The target was cytochrome c-550 from Paenibacillus: MKWTKWTAVILIAIAVAGCGSKAEPNGLEASGSTISKEEVAENTIYKSNCLSCHGAQLEGNMGPALSTIGAKKSKDEIVQIIEDGKGRMSGFKNRLKEEEIHSLAEWLADKK

The starting binder was an antibody Fv: VH: EVQLVESGGGLVQPGGSLRLSCAASGFTINEYSIHWVRQAPGKGLEWVAAIFANLGRTYYADSVKGRFTISADTSKNTAYLQMNSLRAEDTAVYYCSRFTNKENGTVWGQGTLVTVSS VL: DIQMTQSPSSLSASVGDRVTITCRASQDDDGPFAWYQQKPGKAPKLLIYSASSLQSGVPSRFSGSRSGTDFTLTISSLQPEDFATYYCQQTDWFSVTFGQGTKVEIK

Predicted structure:
């Protein structure tokens, strides 16, 4: 049933809306990546809303990696994805202020 | 050292129940999803269930939905798989796993054998 | 849900051969993708994460690549210790899907 699939995605997205809201332990995973845990932790919008699905170093967990997203998508495209969601990722239009979404998208667009 | 250790496997009759444990060390399960993956003798890997303890969310493969329940006790850093109404086709080695998209990010336990037989 | 079609299901090869194993996803997905090696009686061992990144301690003869929904594991020069079964894995937010496996046997 198409409606059931949509509502299941929405319900999953609502549950995922709590992504990154819990206390964060120190990461043990050493990475040779260009993106440090410290840099990511300084972005409190990312830490609170995105980290649990996209990773403490943008490496991806169960959601996709974002470490090179700026090479793949423009800032405006990233804004659209954050606002409206994409696939199983719910949108943030009603959960973040417009300025927060644009700041996050600009920060992500610099990841190349 | 990041580790997952399964326990609780054994021989059980069809229609019976068994509870598996997955004890984690070197990381807190509240920060990751924990998965159960099974492998029947001579067969491939089959994903069974996942728990996102920080979100209070669980997900199941269709083949086990309604019969299996995944849970977590974050104070013991342990996930569980309650298996009810067991069938012969549930016979498998059961692994618990953590999947993260990075070097050393994926962790598998050694597996615990569940045999469902009269 | 994503279906993974892994091929071939088995192959026989000689030491030194180049071996190629493929997985095709039923739909485009940006989720993490991994390759595993499994020997009898052992848990799977991570070879490649993020489609093409080599796991620590894995020999450089292993490589992974992606083109759209097609994923490839290559062993450039097969060694005796590489005789095993190989699985691909696609991650999709809340679940994972494995390929059926490829058994690599010595000729």
């Amino acid at each position: 049933m198409k409606w059931t699939k949509w509502t299941a995605v929405i319900l999953i997205a609502i549950a995922v809306a709590g992504c990154g809201s819990k206390a964060e332990p120190n990461g043990l995973e050493a990475s040779g990546s260009t993106i440090s845990k410290e840099e990511v932790a300084e972005n409190t919008i990312y830490k609170s809303n995105c980290l649990s699905c996209h990773g403490a170093q943008l490496e991806g967990n169960m959601g996709p990696a974002l470490s090179t997203i700026g090479a793949k998508k423009s800032k405006d495209e990233i804004v659209q994805i954050i606002e409206d969601g994409k696939g199983r990722m719910s949108g943030f239009k009603n959960r973040l202020k417009e300025e927060e979404i644009h700041s996050l998208a600009e920060w992500l667009a610099d990841k190349k | 050292e990041v580790q997952l250790v399964e326990s609780g496997g054994g021989l059980v009759q069809p229609g019976g129940s068994l509870r598996l444990s997955c004890a984690a060390s070197g990381f807190t399960i509240n920060e990751y999803s924990i998965h159960w993956v099974r492998q029947a003798p001579g067969k491939g890997l089959e994903w069974v269930a996942a728990i996102f303890a920080n979100l209070g969310r669980t997900y199941y493969a269709d083949s086990v939905k309604g019969r299996f329940t995944i849970s977590a006790d974050t104070s013991k850093n342990t996930a569980y798989l309650q298996m009810n109404s067991l069938r012969a086709e549930d016979t498998a080695v059961y692994y618990c796993s953590r999947f993260t998209n990075k070097e050393n990010g994926t962790v598998w336990g050694q597996g615990t054998l569940v045999t469902v037989s009269s | 849900d994503i279906q993974m079609t892994q091929s071939p299901s088995s192959l026989s090869a000689s030491v030194g051969d180049r071996v190629t194993i493929t997985c095709r996803a039923s739909q485009d997905d940006d989720g993490p993708f991994a390759w595993y090696q499994q020997k009898p009686g052992k848990a799977p061992k991570l070879l490649i994460y993020s489609a093409s990144s080599l796991q620590s301690g894995v020999p450089s003869r292993f490589s992974g690549s992606r083109s759209g929904t097609d994923f490839t594991l290559t062993i450039s020069s097969l060694q005796p210790e590489d005789f095993a079964t190989y699985y691909c894995q696609q991650t999709d937010w809340f679940s994972v899907t494995f390929g059926q496996g490829t058994k690599v046997e010595i000729k």

The site centred on the target loop from E59 to P64. VH H35, VH F52 and VL T91 surrounded M62, VL W93 lay against C53, H54, G63, P64, R88 and M89, and VL D92 paired with R88. Binder residues are marked VH or VL, unmarked residues are the target's, and numbering runs sequentially along each chain. All structures and binding effects were model predictions, and experiments might show otherwise.

The first round made VH K102R/N104Y in the starting template. The lysine had rested on E59, while the asparagine had no lasting partner. The predicted effect on binding was strongly negative. No reliable pose emerged, leaving it unclear which larger side chain was responsible.

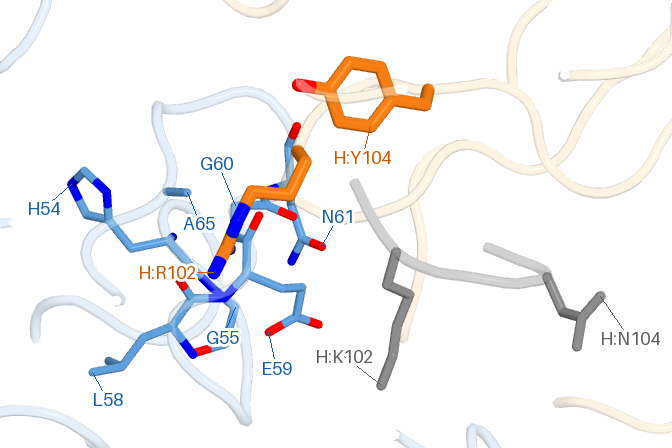
VH K102R/N104Y is shown near E59, G60 and N61, with old side chains gray, new ones orange and target residues blue. These views use one predicted model apiece and draw its polar contacts as dashes; the discussion ignores those that don't recur across predictions.

VL P32D replaced a proline that grazed N61 through P64. Incorporating it was predicted to reduce affinity. The complex could not be placed with confidence; perhaps a carboxylate was poorly suited to this uncharged stretch.

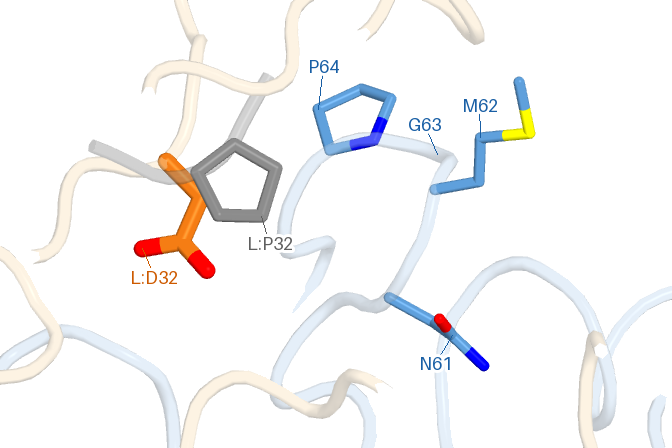
VL P32D is shown beside N61, M62, G63 and P64.

VH G26V changed a glycine with no regular target contact. Once it was adopted, the binder was expected to bind about as before. Valine also found no partner, which probably explained the indifference, and the template stayed.

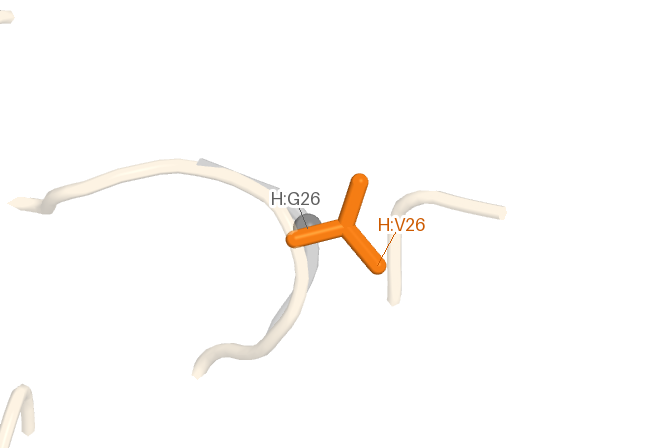
VH G26V is shown with no target residue close enough to draw.

Next came VH G26R/L55I with VL D92G. Only the aspartate had engaged the target, through a salt bridge and a backbone hydrogen bond to R88. The computed effect was negative, and the pose uncertain. Losing the charge pair was a plausible cause, though it was not tested alone.

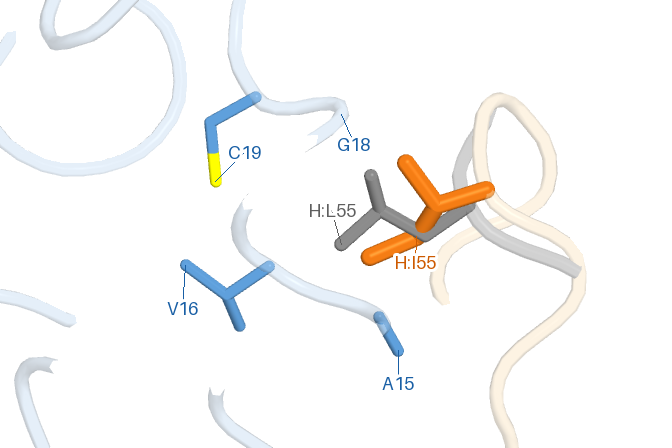
VH L55I is shown with A15, V16, G18 and C19.

VH E31D/R57Q altered two residues that lacked stable contacts. Incorporating the pair left predicted affinity essentially unaltered, and it was not kept. The pose shifted, bringing VH K102 near the like charge of K37, but neither new residue took hold.

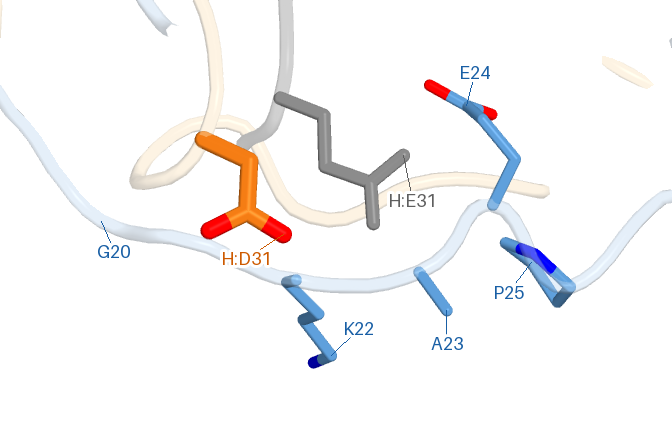
VH E31D is shown near K22, E24 and P25.

VH E31P came with VL G31K. The glutamate had been unengaged, and the glycine had only brushed P64. Once this variant was adopted, the binder was predicted to bind more tightly, and it became the template. In a shifted pose, the proline met L51, while the lysine merely skimmed M62 and P64. VH F52 reached S52, VH T100 reached N61, and VH N54 hydrogen-bonded to the S48 backbone, although VL D30 left P64. A nonpolar ring against leucine seemed a sensible match, but the two changes could not be credited separately.

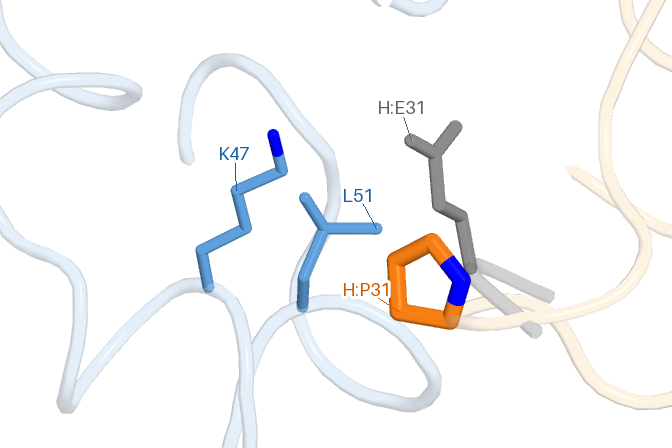
VH E31P is shown beside K47 and L51.

VH N104D put a negative charge on a CDR-H3 position that had no steady partner. The modelled effect was positive, and the change joined the template. The aspartate formed a salt bridge with the helical residue K37, the likely source of the gain. As the pose adjusted, VH P31 reached K47, VH R57 hydrogen-bonded to S90, and the VH F99 backbone bonded to N61. Some contacts lapsed, including that of VL F94 with R88.

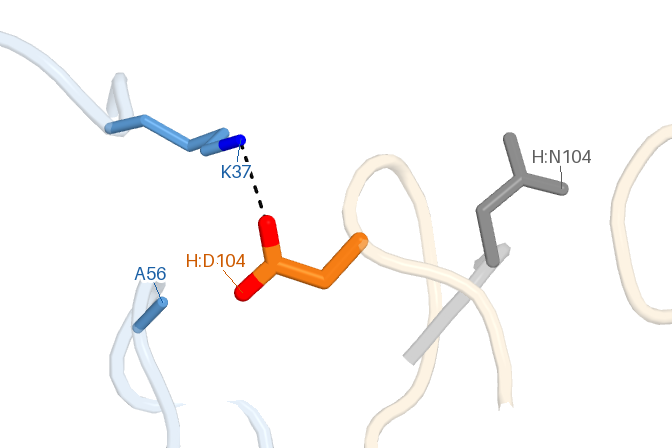
VH N104D is shown with K37 and A56.

VH P31E/F52Q/R57T replaced the proline on K47 and L51, the phenylalanine on S52, C53 and M62, and the arginine bonded to S90. Incorporating these changes was predicted to reduce affinity sharply. No dependable pose remained, possibly because polar side chains were poor substitutes for two rings lying against leucine and methionine.

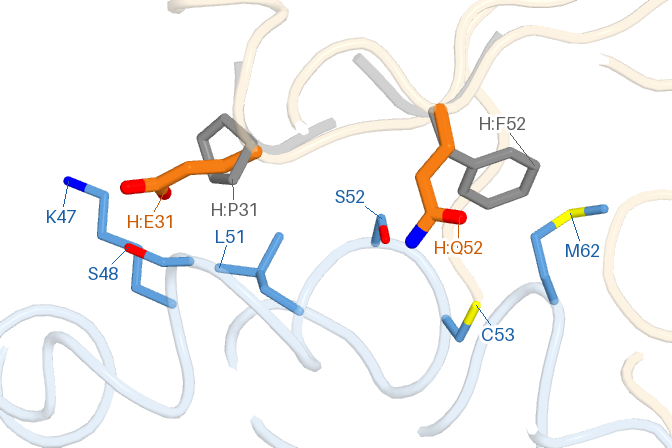
VH P31E/F52Q is shown with K47, L51, S52, C53 and M62.

VH R57S accompanied VL F94I/S95N. The arginine had bonded to S90, and both VL residues had lightly touched M62 and R88. With this variant, the binder was expected to bind far more loosely. The S90 bond vanished, as did hydrogen bonds from VL T91 to N61 and VL D92 to R88, suggesting a weakened polar network on both chains.

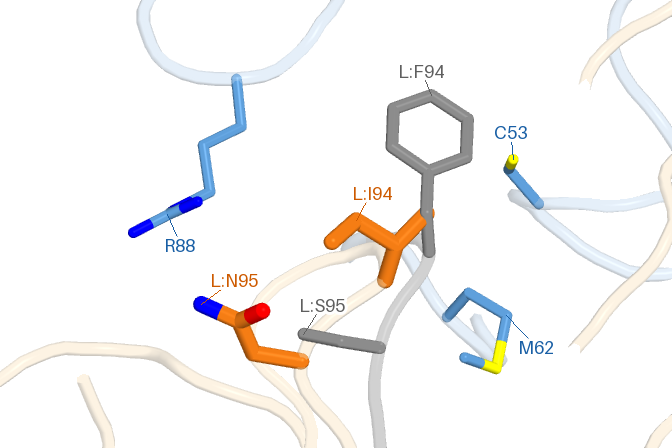
VL F94I/S95N is shown near C53, M62 and R88.

VH T100G/K102A with VL P32Y changed a threonine grazing N61, a lysine lying on Q57 and E59, and a proline against N61 and G63. The predicted effect was strongly negative. Alanine retained contact with Q57 and E59, and tyrosine settled on G60 and N61, but VL T91 lost its N61 bond and VL D92 its packing against R88. The bulky ring may have displaced its neighbours, though the contacts did not clearly explain so large a decline.

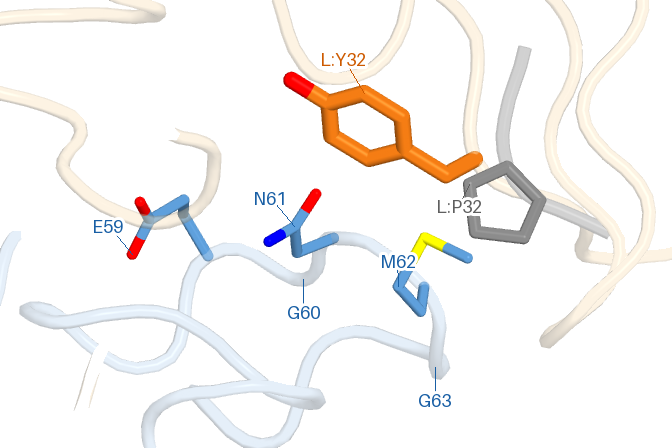
VL P32Y is shown along the loop from E59 to G63.

VH L55I/D104Q came with VL S95G. The leucine and serine had made only glancing contacts, whereas the aspartate had paired with K37. Incorporating the three greatly reduced computed affinity and left no trustworthy pose. Removal of the acid was a natural suspect, since aspartate had already outperformed another neutral amide there.

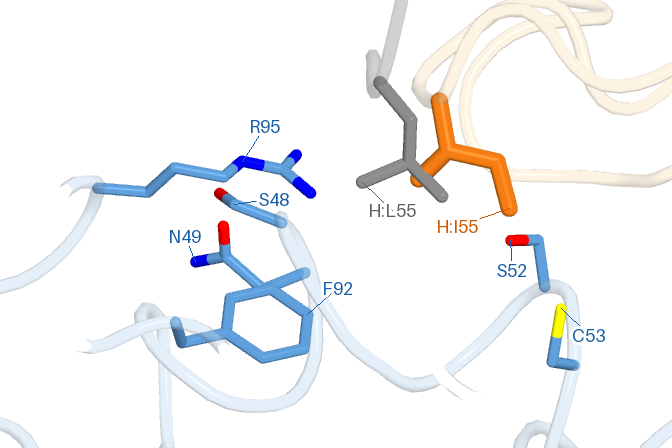
VH L55I is shown near N49, S52, F92 and R95.

VH P31T with VL Y49L/D92F replaced the proline on K47 and L51, an unengaged framework tyrosine, and the acid paired with R88. Once these were adopted, the binder was predicted to hold the target much more loosely. The pose was unresolved, as when glycine had replaced VL D92, again suggesting that the salt bridge mattered.

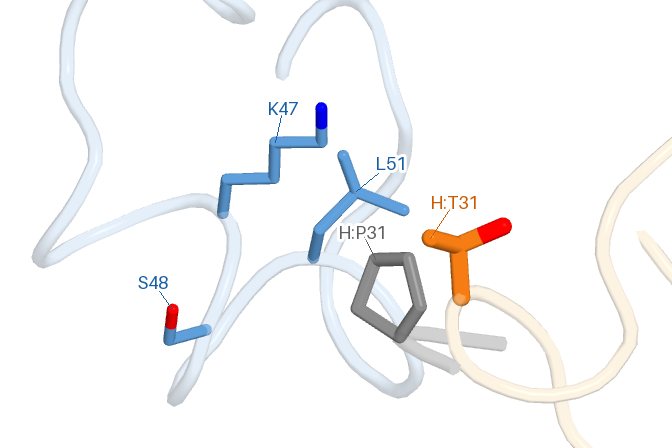
VH P31T is shown beside K47, S48 and L51.

VH Y32N/N54S was combined with VL S52D. The tyrosine had leaned on L51, the asparagine had hydrogen-bonded to S48 and R95, and the serine had no partner. The modelled effect was markedly negative. Both smaller VH residues scarcely reached the target, the aspartate stayed unengaged, and the S90 bond was lost. New CDR-H3 contacts with the central loop apparently could not compensate for releasing the helix.

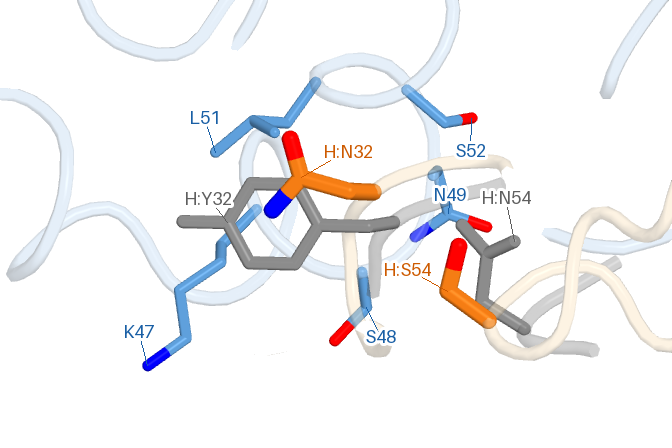
VH Y32N/N54S is shown with S48, L51 and S52.

VH P31Y with VL S95E changed the proline on K47 and L51 and a serine at the edge of M62 and R88. Incorporating both was expected to reduce affinity steeply. Tyrosine kept the proline's partners, and glutamate gained a salt bridge to R88, but VH Y32, VH F52 and VH R57 lost L51, S52 and S90, respectively. The larger ring may have pushed those neighbours away.

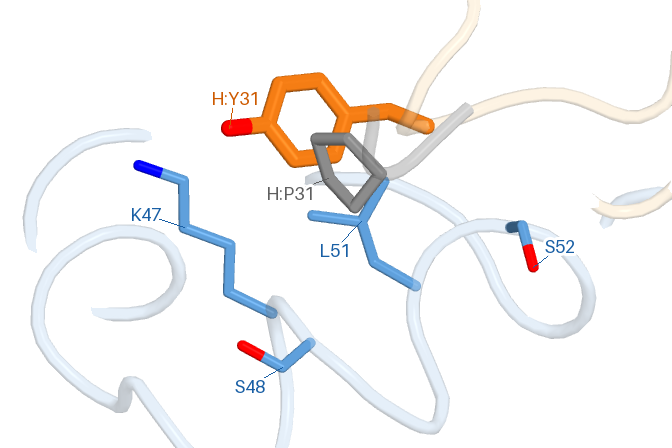
VH P31Y is shown with K47, S48, L51 and S52.

VH T100G was then joined to VL P32Q/S95E. The threonine had grazed N61, the proline had rested on N61 and G63, and the serine had skimmed M62 and R88. Once this variant was adopted, the binder was predicted to bind more tightly, and it became the template. Glycine stayed near N61, glutamine lay on G63, and glutamate paired with R88, which VL F94 also regained. These gains seemingly outweighed lost contacts with C53, N61 and M62. The glycine and glutamate had each appeared in much poorer variants, so the accompanying tyrosines may have caused those setbacks, although no round isolated them.

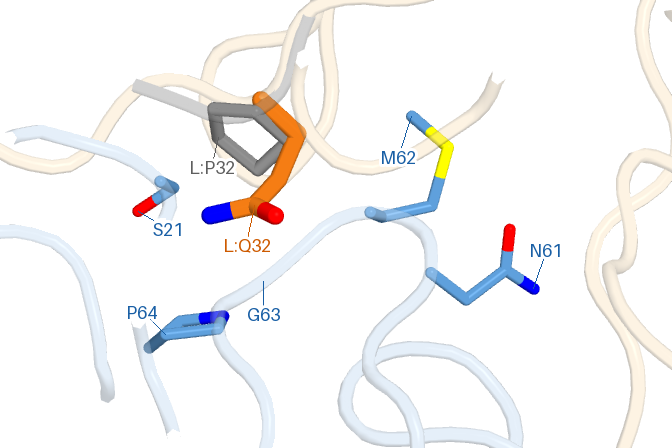
VL P32Q is shown near N61, M62, G63 and P64.

VH F99L came with VL D30M/F94H. The VH phenylalanine had bonded to N61 through its backbone, the aspartate had been free, and the VL phenylalanine had lain against R88. The computed effect was strongly negative. Leucine kept the bond and added M62, and methionine found L28, but histidine made no stable contact and VL Q32 left G63. New nonpolar contacts perhaps could not replace the packing at R88 and G63.

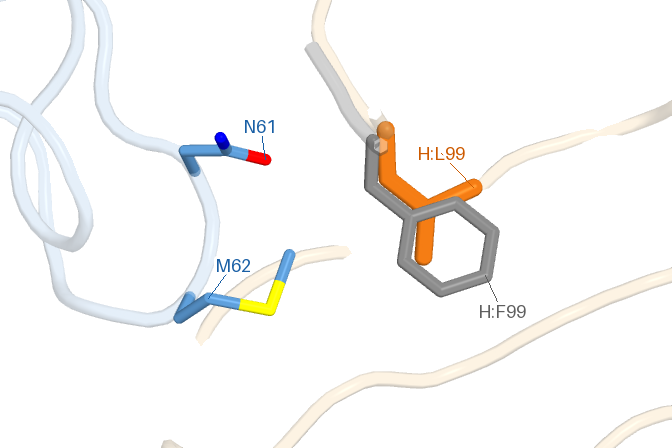
VH F99L is shown beside N61 and M62.

The best design, predicted to bind far better than the start, carried VH E31P/T100G/N104D and VL G31K/P32Q/S95E: VH: EVQLVESGGGLVQPGGSLRLSCAASGFTINPYSIHWVRQAPGKGLEWVAAIFANLGRTYYADSVKGRFTISADTSKNTAYLQMNSLRAEDTAVYYCSRFGNKEDGTVWGQGTLVTVSS VL: DIQMTQSPSSLSASVGDRVTITCRASQDDDKQFAWYQQKPGKAPKLLIYSASSLQSGVPSRFSGSRSGTDFTLTISSLQPEDFATYYCQQTDWFEVTFGQGTKVEIK

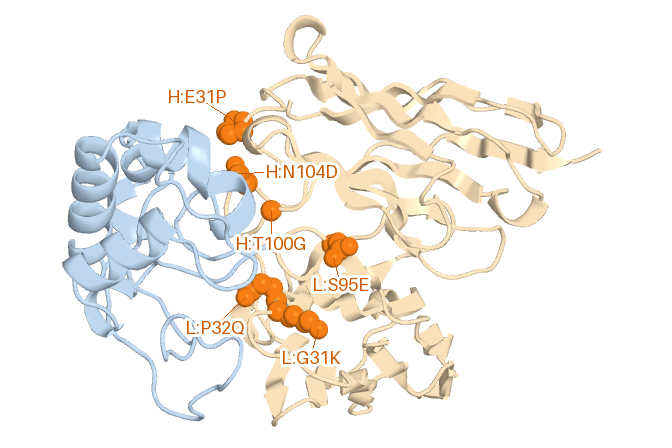
The final complex is shown with the target pale blue, the binder pale orange and side chains differing from the start as orange spheres.

The predictions favored a snug core around M62, flanked by acids facing the target's basic residues. VH H35, VH F52 and VL T91 enclosed the methionine, while the broad ring of VL W93, never varied, spanned the adjacent surface. R88 was best served by carboxylates at VL 92 and 95 with phenylalanine at VL 94. K37 called for aspartate at VH 104, the only gain traced to a single change. Along the helix from K47 to S52, the models preferred a compact proline at VH 31, an aromatic ring at VH 32 and a hydrogen-bonding asparagine at VH 54, with VH R57 reaching across to S90.

The predictions disfavored aspartate at VL 32 and, on evidence from combined changes, tyrosine at VL 32 or VH 31, removal of the paired acids, and loss of the contacting aromatic rings. Added contacts were no guarantee of better predicted binding when established ones were given up.